# Side-chain changes in a minibinder against a bacterial metal-binding protein

The target was a metal-binding protein from Pseudomonadota: MSELFRPSRRIVVLGLAAVGVQAAWAEDLPEVVATKDPSCGCCEAWVKHLRDEGFRVQVVNAPVNPVKARLGVPRELASCHTAQVGGYVVEGHVPASAIKRLLAEKPSATGLAVPGMPVGSPGMEVEGVEPATYEVVLFGPGGRTTFARFRGGQAV

The starting design was a 72-residue minibinder: QRKKIFVFVPIEEYENAENDIFTANVYEEDEGGILKFLGEETFRKPPEIEGFKLERVVEKDGFYIFAFEEEQ

The site consisted mostly of a target loop running from Gly116 to Val129. In the binder's third strand, Gly33 and Leu35 made backbone hydrogen bonds with target Val119 and Met117, respectively. Binder Phe8, Tyr27 and Leu35 together covered target Met117 and Met124, while binder Lys60 formed a salt bridge with target Glu125.

All structures and effects on binding described here were computed, not measured. Each mutation was made in the binder, on the running best.

## Phe8Ile and Leu35Gln

The predicted effect of Phe8Ile with Leu35Gln on affinity was detrimental. Phe8 had rested on target Met124, and Leu35 on target Met117, Val119 and Met124, but the variant could not be placed reliably. A smaller side chain at 8 and a polar one at 35 plausibly covered this greasy patch less well. The starting design remained the running best.

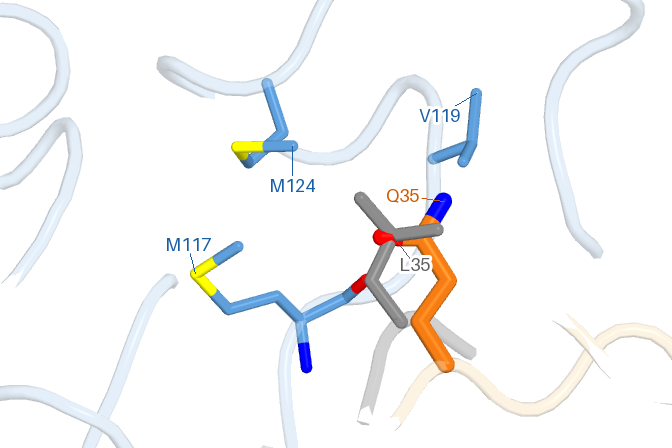
Leu35Gln laid onto the earlier pose, with the old side chain gray, the new one orange, and target Met117, Val119 and Met124 blue. The close-ups each come from a single predicted structure, whose polar contacts are dashed; only those that persist from model to model count as bonds in the text.

## Arg56Ser and Val58Asp

The Arg56Ser and Val58Asp mutations were predicted to spare affinity. Arg56 had lain against target Gly128, and Val58 against target Val126 and Glu127. Neither replacement kept a consistent contact, and the binder adopted a different pose, so the tie need not mean that the old contacts were worthless. Neither mutation was kept.

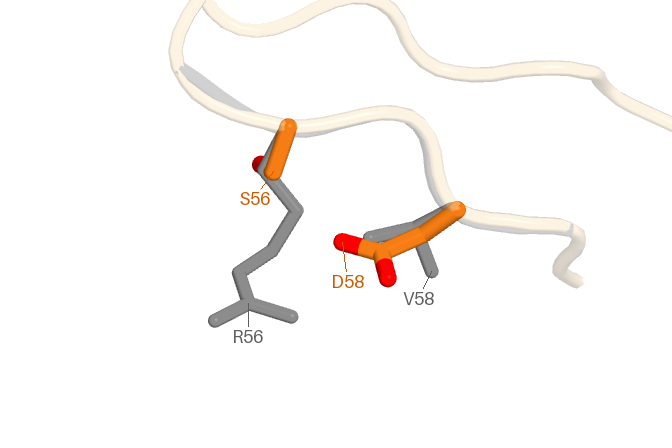
Arg56Ser and Val58Asp, with the old binder laid onto the new pose.

## Phe6Leu

Phe6Leu left the binder's modelled hold on the target looser and was dropped. The phenyl ring had leaned on target Val129, whereas the leucine variant had no dependable pose. Leucine is also hydrophobic, which suggests that the reach or flat face of the ring mattered.

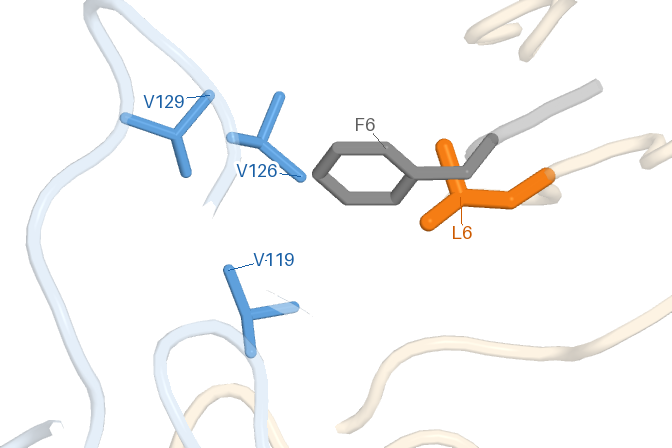
Phe6Leu beside target Val119, Val126 and Val129.

## Phe63Glu

For variant Phe63Glu, computed affinity was higher than for the running best. Phe63, in the fifth strand, had made no lasting contact with the target. Glutamate lay against target Gly41 and hydrogen-bonded to its backbone. A carboxylate can accept a bond from a backbone NH, as a phenyl ring cannot readily do, and this probably explains the gain. Glu63 was carried forward.

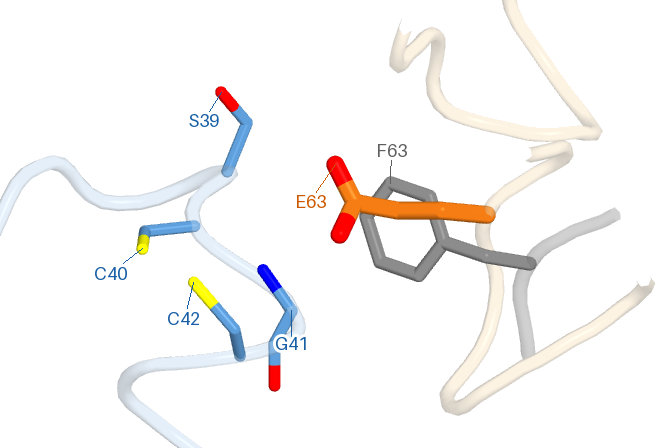
Phe63Glu near target Ser39, Cys40, Gly41 and Cys42.

## Phe6Leu and Glu69Tyr

The variant with Phe6Leu and Glu69Tyr was predicted to bind far less strongly than the running best and was discarded. Phe6 had only grazed target Val129 in this background, and Glu69 had no regular partner on the target. No convincing pose emerged. Leucine at 6 had already been unfavorable alone, but the larger loss cannot be assigned to Tyr69, since the background had also changed.

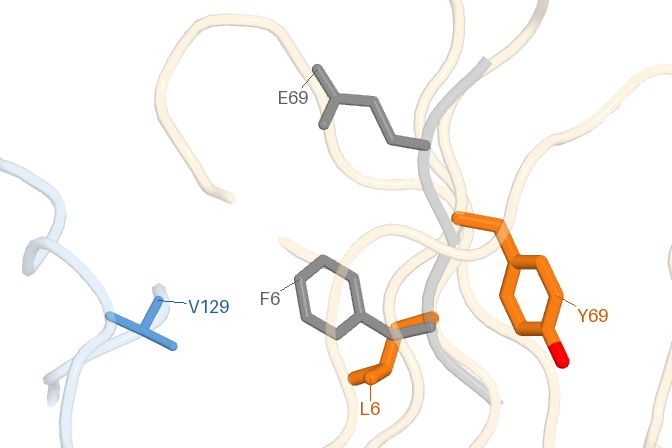
Phe6Leu and Glu69Tyr, shown with target Val129.

## Pro10Gln and Ala67Ile

The expected effect of Pro10Gln with Ala67Ile on affinity was strongly beneficial, and both joined the running best. Where proline had just brushed target Ser39, glutamine settled against it and hydrogen-bonded to its backbone. Ile67 lightly reached target Val126 and Val129, which alanine had not, and binder Phe6 gained packing against target Val119. This comparison alone could not divide the credit between the polar and hydrophobic changes.

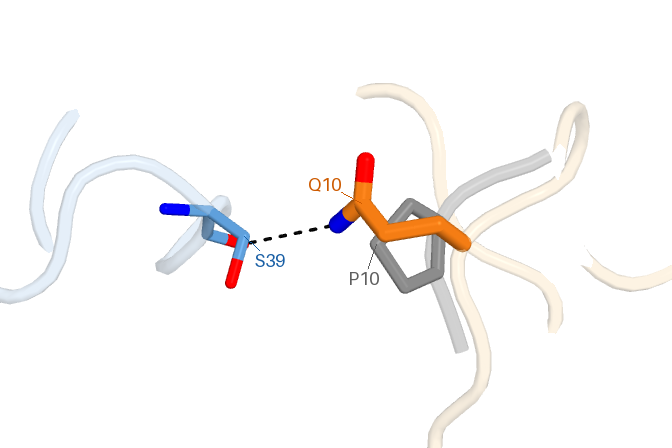
Pro10Gln next to target Ser39.

## Gln10His and Leu35Tyr

The Gln10His and Leu35Tyr mutations severely compromised predicted affinity and were not kept. Gln10 had bonded to the backbone of target Ser39, and Leu35 had nestled against target Met117 and Val119. The variant gave no trustworthy pose. Tyrosine may have been too bulky where the two backbones met, although histidine could also have contributed.

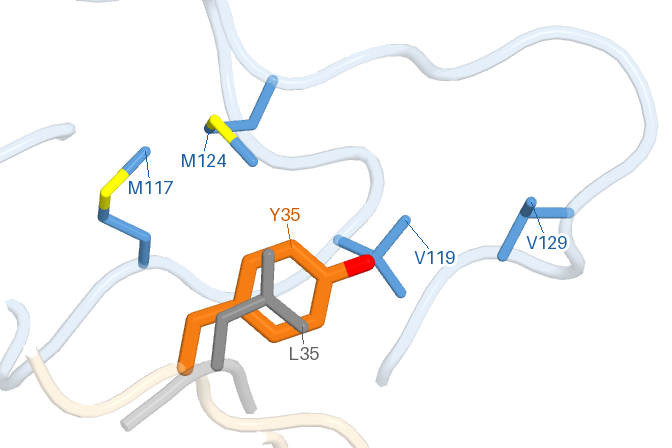
Leu35Tyr among target Met117, Val119, Met124 and Val129.

## Ile34Trp

Ile34Trp left the modelled hold on the target much looser, so isoleucine stayed. It had fitted against target Gly116 and Pro118. Tryptophan still met target Pro118 and reached Pro115 and Tyr134, but lost Gly116. The contacts do not explain so large a loss. Possibly a compact, beta-branched residue better supported the strand, whose neighboring positions both bonded to the target backbone.

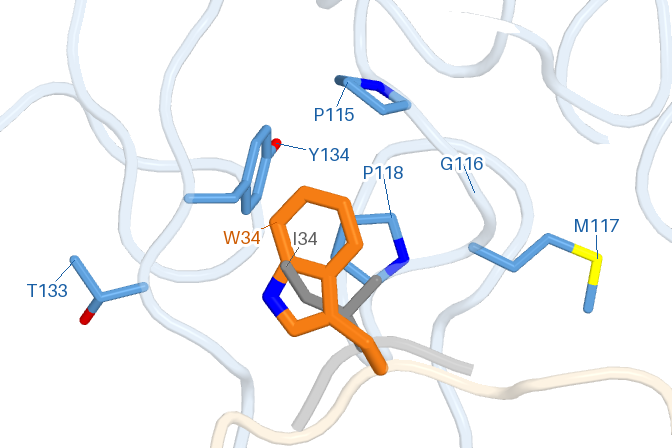
Ile34Trp with target Pro115 to Pro118, Thr133 and Tyr134.

## Ile34Tyr and Asp61Glu

For the variant with Ile34Tyr and Asp61Glu, computed affinity was far lower, and the running best stood. Tyrosine kept target Pro118 but traded Gly116 for Tyr134, while binder loop residue 61 moved from target Gly41 to Ala45. Elsewhere, binder Phe6, Leu35 and Glu63 gained packing, and binder Lys60 lost its packing against target Met124. The resemblance to Ile34Trp suggests that large aromatics fit poorly at 34, though Glu61 was not tested alone.

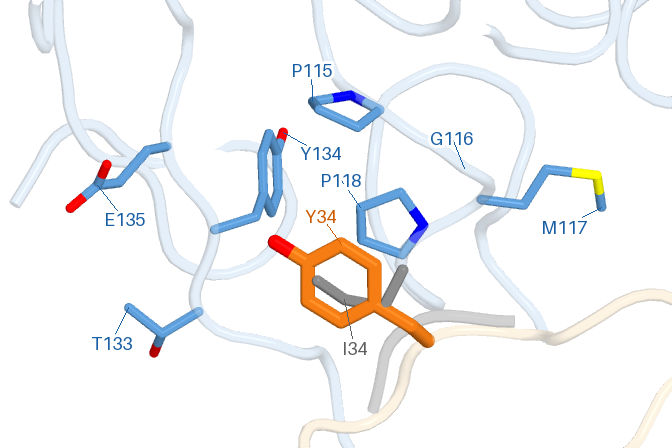
Ile34Tyr with target Pro115 to Pro118 and Thr133 to Glu135.

## Leu35Val and Asp61Asn

The variant with Leu35Val and Asp61Asn was expected to bind much less strongly and was set aside. Leu35 had covered target Met117 and Val119, and Asp61 had sat against target Gly41. With no reliable pose for the variant, the cause is uncertain: valine may have been too short for the hydrophobic patch, or the lost charge at 61 may have mattered.

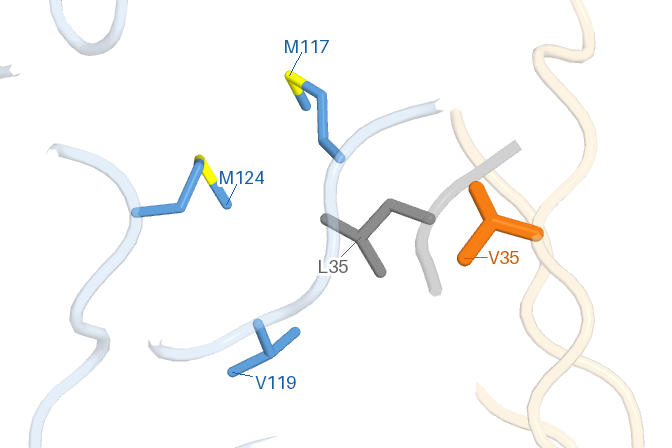
Leu35Val laid onto the earlier pose, with target Met117, Val119 and Met124.

## Gln10Pro

Gln10Pro was expected to have essentially no effect on affinity. Restoring proline removed the hydrogen bond to target Ser39 and left only a glancing contact. Because this variant still carried Ile67, the earlier large gain probably came mainly from Ala67Ile, despite its light contacts. A neat hydrogen bond can be worth little, as its partners must give up bonds to water. The running best retained Gln10.

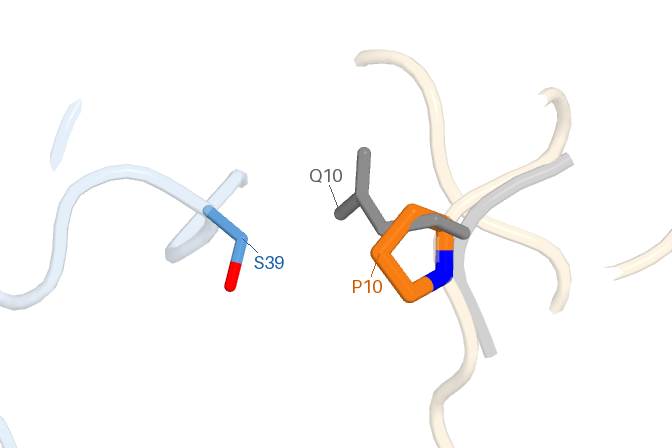
Gln10Pro next to target Ser39.

## Phe8Leu and Tyr27Gly

The Phe8Leu and Tyr27Gly mutations sharply reduced predicted affinity and were dropped. Phe8 had lain on target Met124 and Tyr27 on target Met117, and without them the binder found no clear pose. Aromatic rings pair well with methionine's polarizable sulfur, so losing both was plausibly costly. Glycine may also have destabilized the binder's second strand.

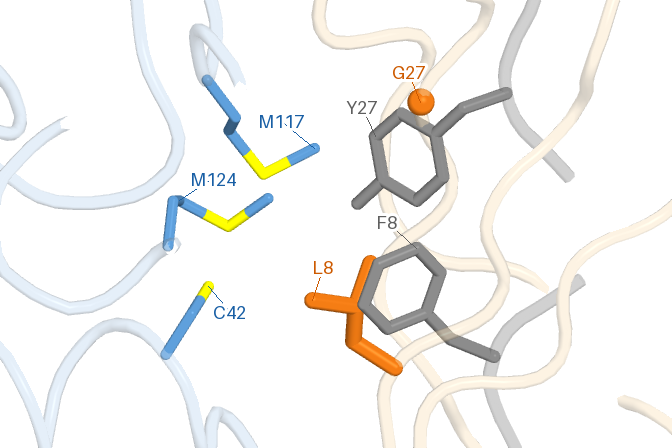
Phe8Leu and Tyr27Gly with target Cys42, Met117 and Met124.

## Glu63Ser and Ile67Val

Glu63Ser with Ile67Val loosened the computed hold on the target, and neither was kept. Glu63 had by now been only skimming target Ser39, Gly41 and Cys42, and serine made no persistent contact. Val67 still brushed target Val129 but no longer Val126. Both mutations shortened a side chain, so lost reach at either position could account for the result.

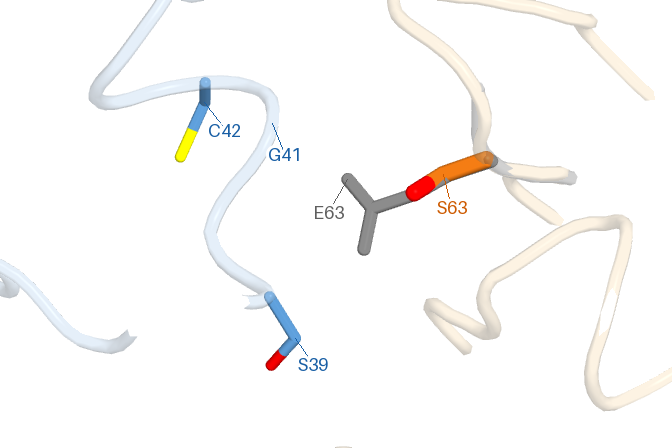
Glu63Ser near target Ser39, Gly41 and Cys42.

## Tyr27Val and Lys60Thr

For the variant with Tyr27Val and Lys60Thr, predicted affinity was far lower, leaving the running best unchanged. Tyr27 had covered target Met117. Lys60 had stretched along target Met124 and Glu125, bonding to the latter's backbone and pairing with its charge. The variant could not be positioned with confidence, and short, branched side chains presumably could do neither job.

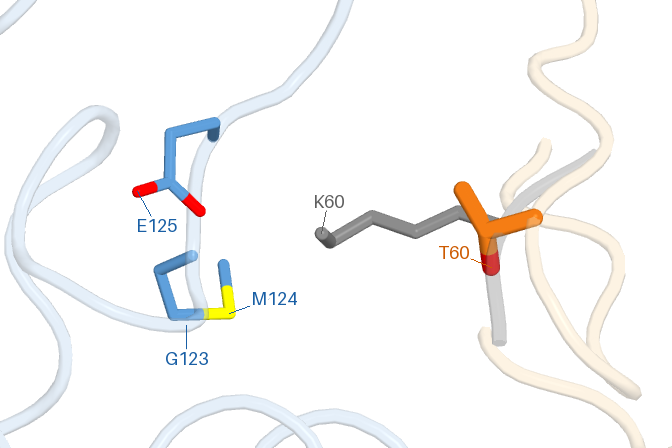
Lys60Thr laid onto the earlier pose, with target Gly123, Met124 and Glu125.

## Arg56His and Lys60His

The variant with Arg56His and Lys60His was modelled as binding far less strongly and was discarded. His56 lost arginine's hydrogen bond to the backbone of target Gly128 and only grazed that stretch. His60 kept contact with target Met124 and bonded to the backbones of target Gly123 and Glu125, but formed no salt bridge. New packing by binder Asp61, Glu63 and Ile65 did not compensate. Long, positive side chains may suit this acidic part of the loop better than mostly neutral histidines.

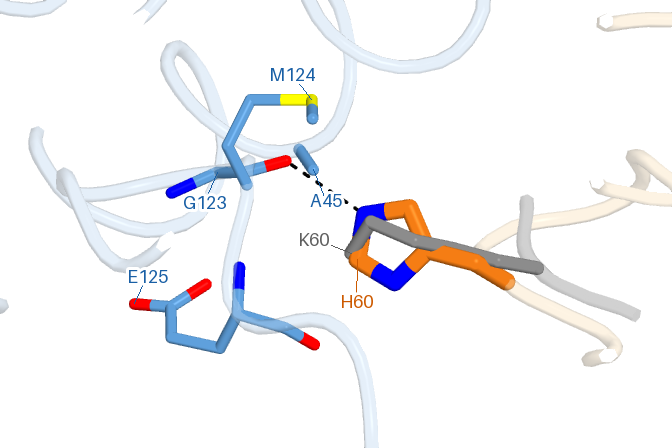
Lys60His with target Ala45, Gly123, Met124 and Glu125.

## Phe6Trp and Lys36Trp

The predicted effect of Phe6Trp with Lys36Trp on affinity was beneficial, and both were kept. Phe6 had rested on target Val119, whereas the larger indole spanned target Val119, Val126 and Val129. Lys36 had made no stable contact, but Trp36 lay on target Pro115 and Gly116. Binder Lys60 gained packing against target Val126 and lost its salt bridge, so that ion pair was apparently not essential. Broader nonpolar coverage probably helped, though neither tryptophan was tested alone.

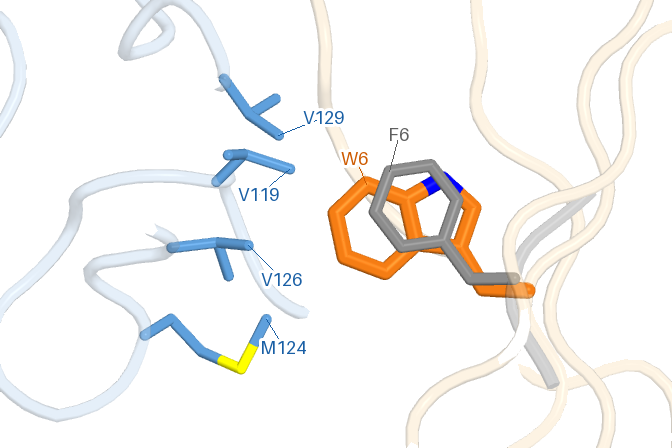
Phe6Trp with target Val119, Met124, Val126 and Val129.

## What this target wants from a binder

The overall best design carried Phe6Trp, Pro10Gln, Lys36Trp, Phe63Glu and Ala67Ile. Its interface was modelled with confidence, and its predicted binding was far better than that of the starting design.

Its sequence was: QRKKIWVFVQIEEYENAENDIFTANVYEEDEGGILWFLGEETFRKPPEIEGFKLERVVEKDGEYIFIFEEEQ

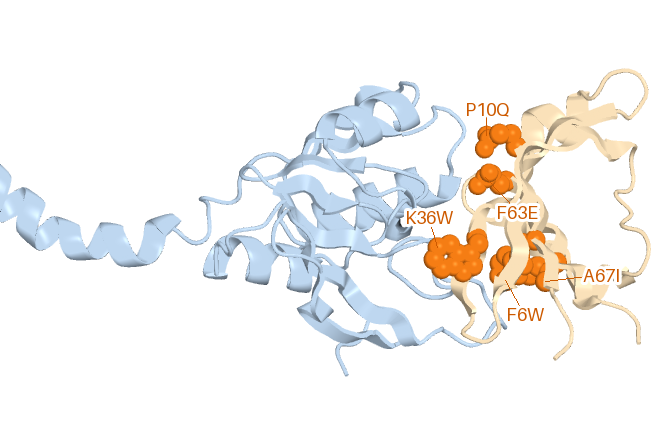
The final complex, with the target pale blue, the binder pale orange and the side chains that differ from the start as orange spheres.

The predictions favored a binder strand paired through Gly33 and Leu35 with the backbone of target Val119 and Met117, with a compact isoleucine at 34 and leucine at 35. Around it, they favored aromatics at binder positions 8 and 27 over the target methionines, and a large ring at 6 with isoleucine at 67 facing the target valines. Tryptophan at 36 was favorable in combination with Trp6.

At the rim, they favored glutamate at binder position 63 near the backbone of target Gly41, and lysine at 60 along target Gly123 to Val126, with less clear support for arginine at 56. Position 10 accepted glutamine or proline about equally.

The changes to avoid, on these predictions, were leucine at 6 and tryptophan at 34, each tested alone. Paired mutations also argued against tyrosine at 34, glutamine, valine or tyrosine at 35, removing the rings at 8 and 27, and shortening the side chains at 60, 63 and 67.